The target is a tRNA-intron lyase from *Hepatospora eriocheir*, possibly only one domain of it.

Target sequence: MIDKQNSLKLVKDWIKSNNLYYTDGIKYGMDLLLYLDDPDKVHSTYGLIIYNEQITYEYLIALQRVCASCKKVLLIVKVGENEELEFLSVKRFNNL

Starting design, a nanobody (VHH), with residues numbered sequentially along each chain shown: QVQLQESGGGLVQAGGSLRLSCTYSGQTSRIAFLGWFRQAPGKERETVATILVSVNNTQYADAVKGRFTISRDNAKDTVYLEMNSLKPEDTAVYYCASIDSNLRSSPKINWGQGTQVTVSS

Predicted complex (target, then binder):
């Protein structure tokens, strides 16, 4: 099980290596904001929260409302076995 | 490794429509994002439209919202860009691209060869 701080570093490295961009998401209660183009040119598209076992569905529903109010899509990011990133919606997370 | 091949570009009059296609092959089960990008002469490459595959979420550049539609046919391993109400400003080389979800994958973004779209006034 990869801890949250190590998972966050791996996700940040993956974002940078794919010429994508991130900023801190703490203002929105999230770990990162993901940008599909230069942040000087576009607003962030996704709000990212790093998976951990303490996350509840009710907590994610609250974050989803925050994301909707600012036109962002909430994603749960999990670093799985084989170092594969998994992007989940709130609905798909609840079905795990 | 993912390989991508674009088709469907060409010359069209302003107000016209085109459909671009991009077939992808190889290790396609690890694709996190698929997208269309474009580069006009003398300009930097810019994002046009993307799909986040696992949740089927689409995003568009402001300049193309309401005119372009990205879609995916998983059975044919093909991503499309339907372009309507084309303007001369849409003239560019259009590239299909994918981003792998695996942290150890190399190269970074997988690019197609590009297809020219020219919109005459």

Both the structures and the binding changes described here come from a computational model; none of them has been measured.

The first variant carries two edits to the starting design, L52F in CDR2 and I99L in CDR3. L52 packs against Y46, L75 and F87 on the target's strands, while I99 sits against W14, N18 and L20, where a helix runs into a loop. The pair is predicted to destabilize the complex strongly, and the starting design remains the running best. The model does not settle on a reliable placement for the variant, so its new contacts cannot be read. Both edits keep the side chains hydrophobic, which suggests that shape matters at one site or both.

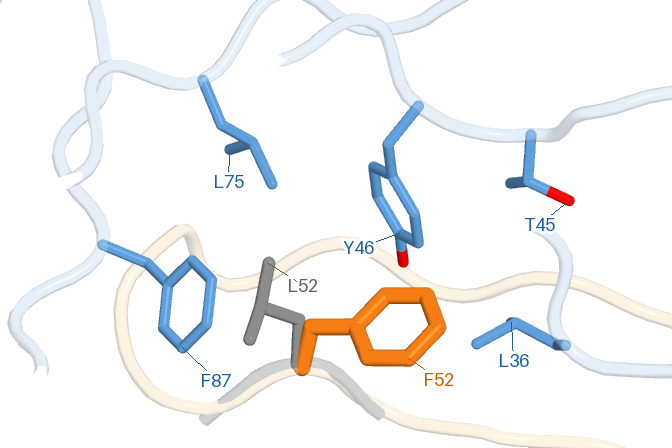
L52F laid onto the earlier design's pose, with the old side chain in gray, the new one in orange and target residues including Y46, L75 and F87 in blue. In every panel, a dashed line is a polar contact in that particular model; only those that persist from model to model count as bonds in the text.

The next variant, also built on the starting design, combines A32G in CDR1 with I99F in CDR3. A32 packs on the target's W14, and I99 touches W14, N18 and L20. This variant scores far below the running best, which stays unchanged. Again there is no trustworthy pose to compare. Glycine removes the small hydrophobic contact of A32 and phenylalanine puts a bulky ring at 99, but the two effects cannot be separated.

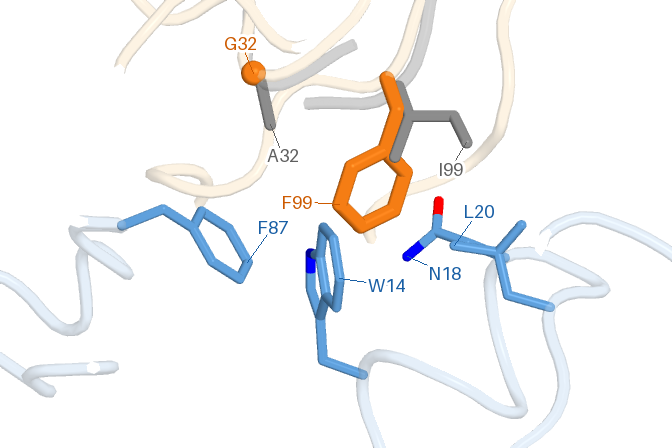
I99F and A32G laid onto the earlier design's pose, with target residues W14, N18, L20 and F87.

L52S and N102Y are then made together on the starting design. L52 offers a hydrophobic side chain to Y46, L75 and F87; N102, in CDR3, hydrogen-bonds to E84 on a target strand. Binding is predicted to be severely impaired, and the edits are dropped. No dependable pose emerges. A likely contributor is the small polar serine, which is poorly suited to a hydrophobic patch, though N102Y may share the blame.

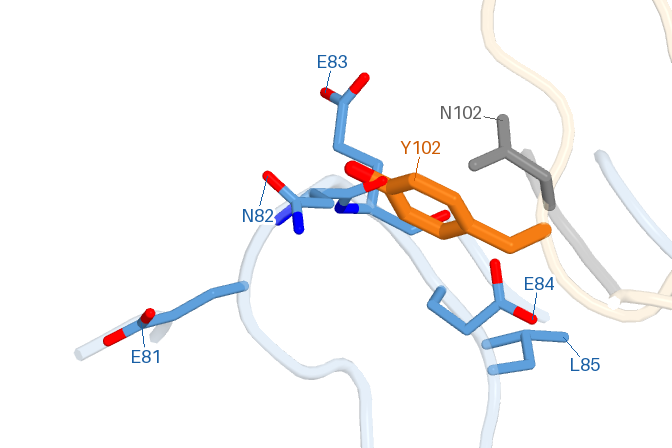
N102Y laid onto the earlier design's pose, with target residues including N82, E83 and E84.

The following variant pairs D100G with K108R, both in CDR3 of the starting design. D100 reaches W14 through a backbone hydrogen bond, and K108 makes only slight contact with S17 and N18. The variant is predicted to improve binding and becomes the running best, so G100 and R108 are carried forward. G100 keeps the backbone bond to W14, and R108 keeps the same light contact as the lysine. The listed contacts therefore do not explain the gain, nor do they show which edit provides it.

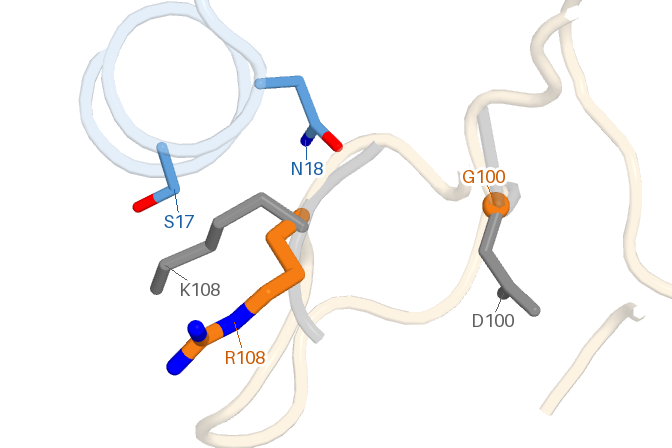
K108R and D100G, with target residues S17 and N18.

I99L is now made alone on the running best. I99 packs against W14, N18 and L20. By the score, the predicted binding is far inferior, and I99 is retained. L99 still meets N18 and L20 but no longer packs on W14. Elsewhere, T47 loses its backbone hydrogen bond to D37 and its packing there, while the side chain of N102 gains a bond to the backbone of N82. Leucine matches isoleucine in size and polarity, so the difference probably lies in how the side chain branches.

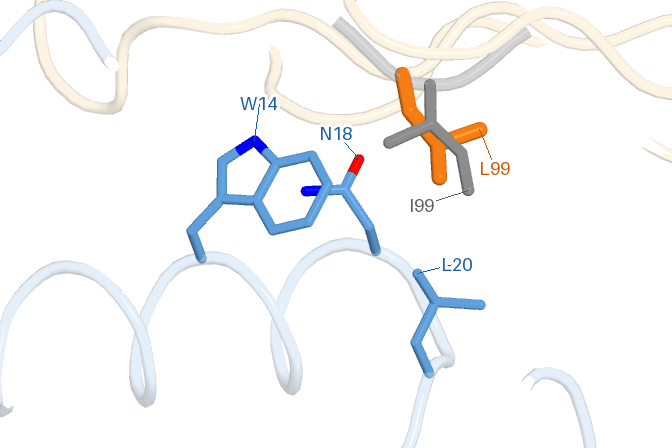
I99L, with target residues W14, N18 and L20.

G100Y and R104E form the next pair, again in CDR3. G100 contributes its backbone bond to W14, while R104 packs on E83 and forms a salt bridge with it. The variant is predicted to weaken binding and is not kept. Y100 preserves the backbone bond, but E104 has no lasting contact with the target. Contacts from A32 to W14, T47 to D37 and N102 to E84 also disappear. Placing a negative charge near E83 would be expected to cause repulsion, although the tyrosine could contribute to the loss as well.

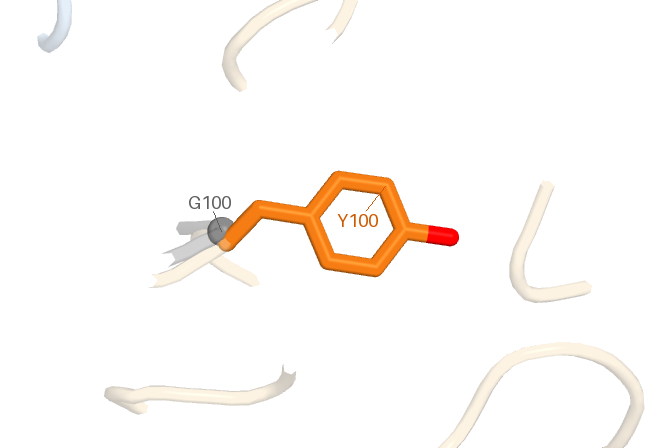
G100Y, with no target residue close enough to be drawn.

In CDR2, S54T and V55A are made together on the running best. The S54 side chain hydrogen-bonds to the backbone of F87, and V55 packs on L88 and S89 at the end of the same strand. The complex is predicted to be strongly destabilized, so S54 and V55 stay. T54 has only a faint contact with F87, A55 only a faint one with S89, and A32 no longer packs on W14. Alanine offers less hydrophobic surface than valine, which may account for part of the loss; the share due to S54T is unknown.

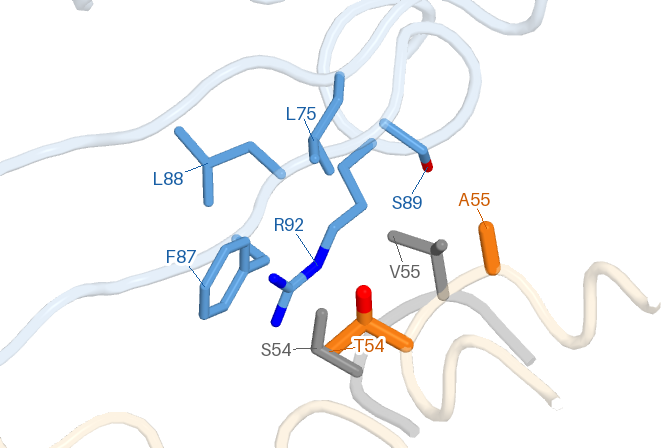
V55A and S54T, with target residues including F87, L88 and S89.

Another CDR3 pair follows: G100Y with N102V. G100 bonds to W14 through its backbone, and N102 hydrogen-bonds to E84 and packs against it. This variant scores below the running best in predicted binding, and neither edit is adopted. Y100 retains the W14 bond, whereas V102 only grazes W14, E83 and E84. Valine's side chain cannot hydrogen-bond to the acidic E84, a plausible cost, but G100Y is present too.

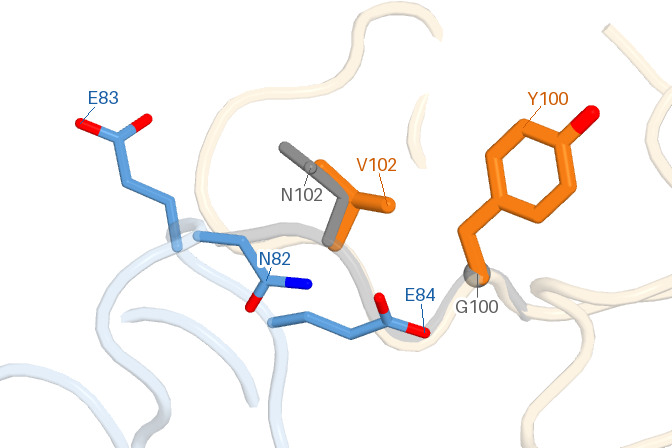
N102V and G100Y, with target residues N82, E83 and E84.

I109T is a single edit near the end of CDR3. I109 packs on N18 and N19, two polar residues in a target loop. The edit is predicted to strengthen binding, and T109 joins G100 and R108 in the running best. The threonine side chain now hydrogen-bonds to the backbone of N19. A polar side chain probably suits this polar loop better than a purely hydrophobic one.

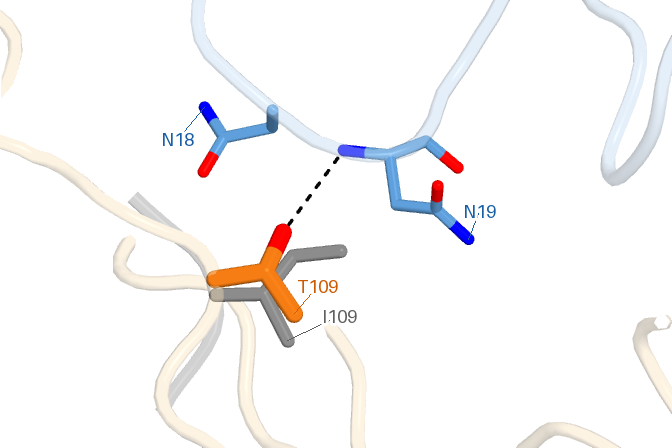
I109T, with target residues N18 and N19.

V55A returns, this time with R104K, on the updated running best. V55 packs on L88 and S89; R104 packs on E83 and pairs with its charge. The variant is inferior by the predicted score, and the running best stands. A55 has no stable target contact, and K104 touches N82 and E83 only lightly. S54 loses its hydrogen bonds to F87 and R92, while A32 gains packing on F87 and N57 on V73. Lysine keeps the positive charge, so charge alone may not replace arginine here, though V55A confounds the comparison.

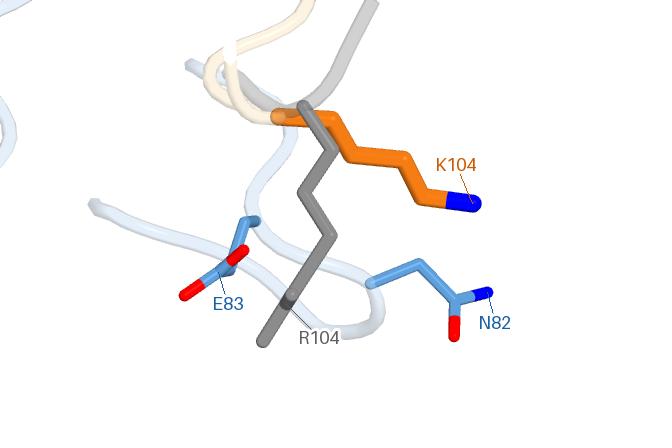
R104K, with target residues N82 and E83.

The next pair is S54M and N102H. S54 uses its side chain to bond to the backbone of F87 and its own backbone to bond to R92, while N102 bonds to E84 and packs on it. Predicted binding is about the same, and the running best is left as it is. M54 packs on E86 and F87 instead of hydrogen-bonding; H102 bonds to the backbone of N82 and still packs on E84. New contacts may offset the lost ones, but the pair does not show whether each edit is neutral by itself.

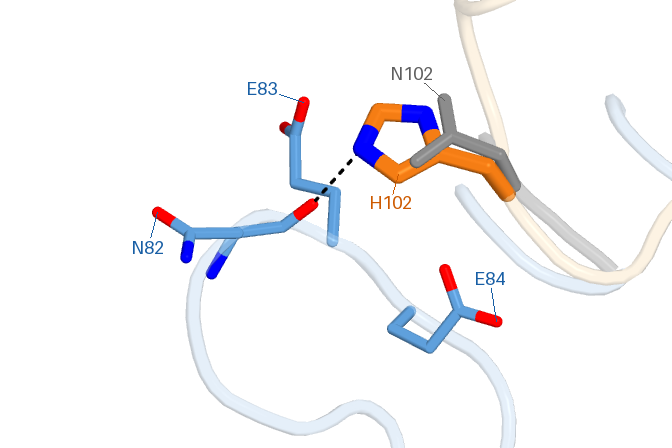
N102H, with target residues N82, E83 and E84.

L103F is tested alone. L103 packs on L10, W14, E83 and L85 and shares a backbone-to-backbone hydrogen bond with E83. The predicted score barely moves, and L103 is kept. F103 preserves the backbone bond and extends its packing to V79 and E84, while N102 and T109 also gain contacts. The larger aromatic side chain reaches more of the target, yet the contacts do not explain why this brings no predicted benefit.

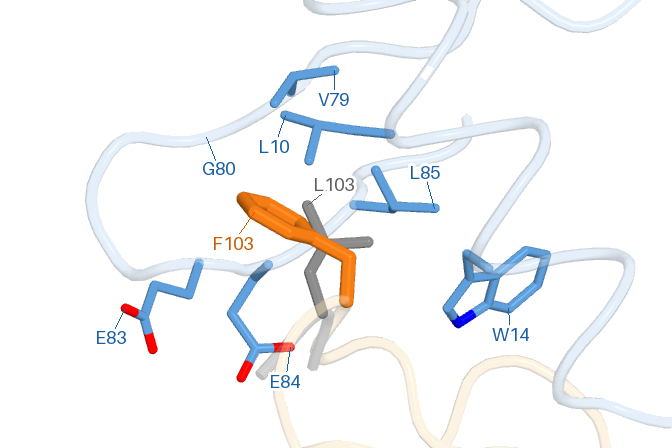
L103F, with target residues including W14, E83, E84 and L85.

T50G, also a single edit, concerns a CDR2 residue that packs on L36 in a target loop. The variant scores level with the running best in predicted binding, and T50 remains. G50 has no steady contact with the target. F33 loses packing on W14 and Y46, and L52 on F87, while T109 gains hydrogen bonds to N18 and N19. Those gains may compensate for the losses.

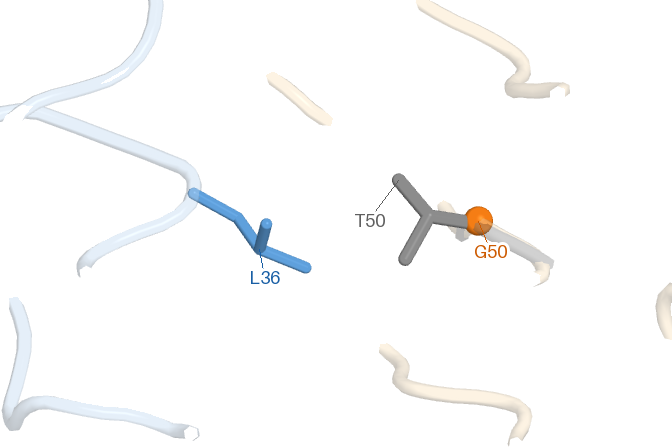
T50G, with target residue L36.

V55I and R108K are made together. V55 packs on L88 and S89, and R108 lies lightly against S17 and N18. The variant is predicted to stabilize the complex and becomes the running best, now with I55, G100, T109 and the original K108. I55 packs on the same two residues, K108 keeps the same slight contact, and A32 gains packing on F87. The extra hydrophobic bulk of isoleucine may help beside L88, but the edits are not separated.

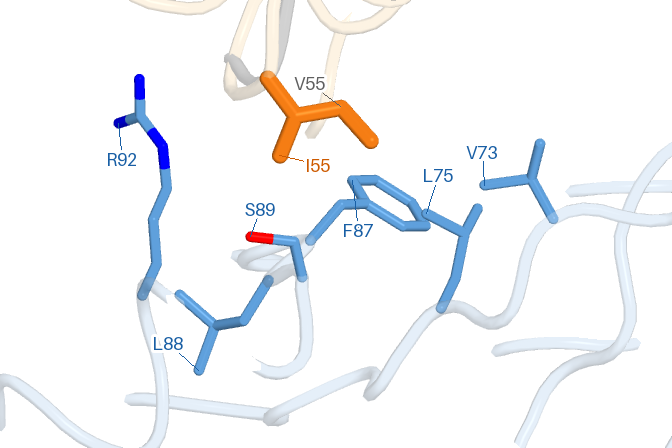
V55I, with target residues including F87, L88 and S89.

S54V and R104N come next on this running best. S54 holds its bonds to the F87 backbone and to R92, and R104 forms a salt bridge with E83. Binding is predicted to be impaired, so both original residues stay. V54 packs on F87 without hydrogen-bonding, and N104 makes only marginal contact with E83. Also lost are the packing of L52 on F87 and the N102 bond to E84. Losing the positive charge opposite E83 is a likely factor, but not an isolated one.

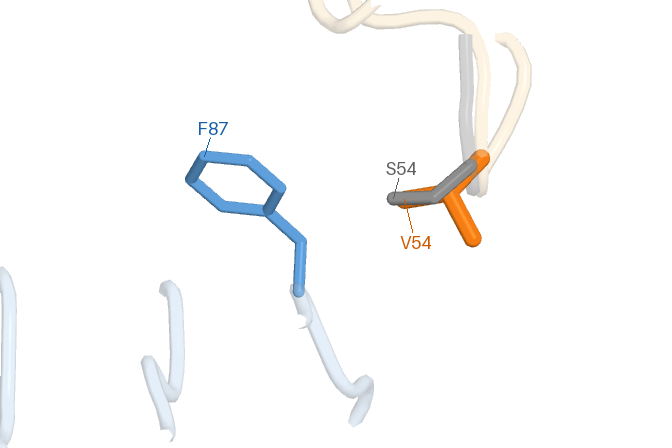
S54V, with target residue F87.

I99H and R104T form another CDR3 pair. I99 packs on W14, N18 and L20, and R104 pairs with E83. The complex is predicted to be strongly destabilized, and the running best is retained. H99 keeps N18 and L20 but loses W14; T104 packs on E83 without a salt bridge. T109 loses its backbone bond to N18, and W111 its packing on N19. The more polar histidine probably suits the W14 and L20 surface less well, with the lost charge at 104 a possible second cost.

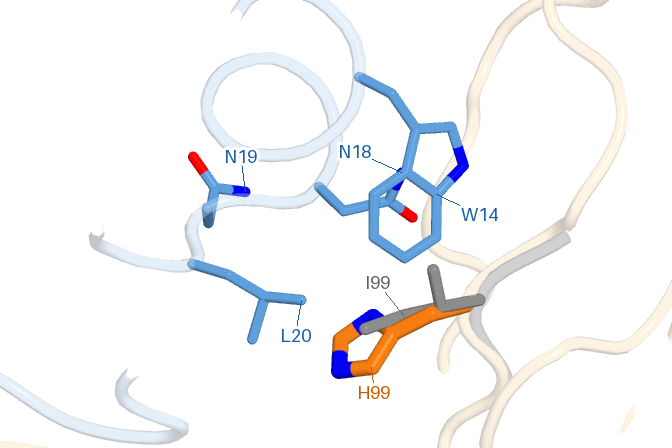
I99H, with target residues W14, N18, N19 and L20.

T109K is made alone. T109 bonds to N18 through both backbone and side chain, and its side chain also bonds to the backbone of N19. The edit is predicted to weaken binding and is rejected. K109 keeps only a side-chain bond to the backbone of N18, while F33 loses L20 and T47 loses contacts with L36 and D37. The longer, charged lysine seems a poorer match for this loop than compact threonine.

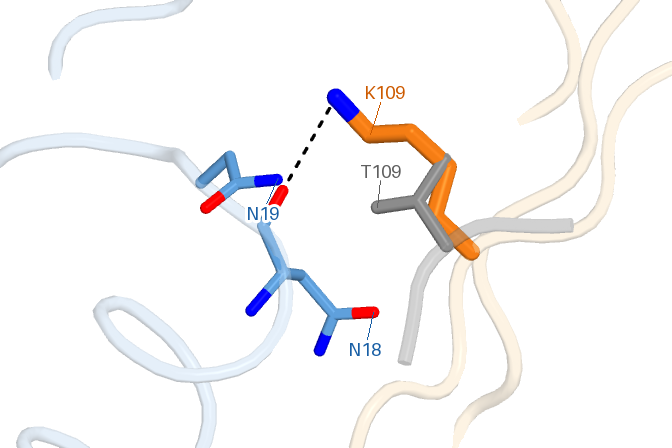
T109K, with target residues N18 and N19.

The overall best is therefore the variant that introduced I55 and restored K108. It differs from the starting design by V55I, D100G and I109T, and its predicted binding is far superior.

Final design: QVQLQESGGGLVQAGGSLRLSCTYSGQTSRIAFLGWFRQAPGKERETVATILVSINNTQYADAVKGRFTISRDNAKDTVYLEMNSLKPEDTAVYYCASIGSNLRSSPKTNWGQGTQVTVSS

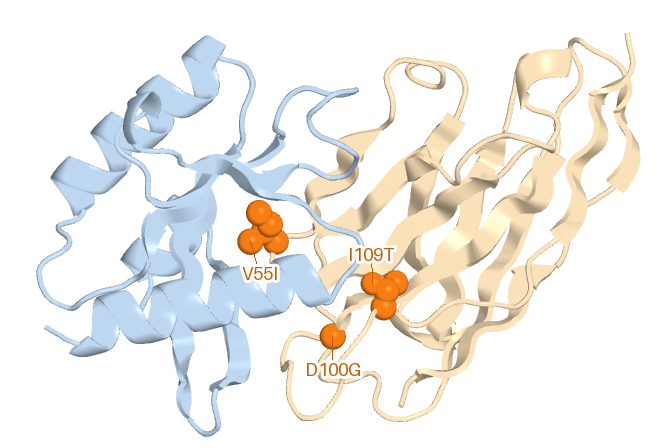
The whole final complex, with the target in pale blue, the binder in pale orange and the side chains that differ from the start as orange spheres.

The predictions favor a binder that presents a shaped hydrophobic surface flanked by polar and positively charged groups. Position 99 is the most sensitive: isoleucine against W14, N18 and L20 is preferred, since leucine alone is strongly unfavorable and phenylalanine and histidine fail in pairs. L52, facing Y46, L75 and F87, also looks worth keeping, though its replacements were never tested alone. At 55, a branched hydrophobic side chain beside L88 and S89 is favored over alanine, again from paired edits.

Position 109 wants a small polar side chain for the N18 and N19 loop; threonine outscores both isoleucine and lysine in single edits. Arginine at 104 is the safest choice opposite E83, since glutamate, lysine, asparagine and threonine all appear in losing pairs. Glycine at 100 is preferable to tyrosine on similarly paired evidence, even though both keep the backbone bond to W14.

Other positions appear more forgiving. Phenylalanine at 103 and glycine at 50 are each predicted to be neutral, as is the combination of M54 and H102. Position 108 accepts lysine or arginine. The salt bridges from R30 to E84 and from E44 to K41 persist in the final model, but neither residue was varied, so their importance remains open.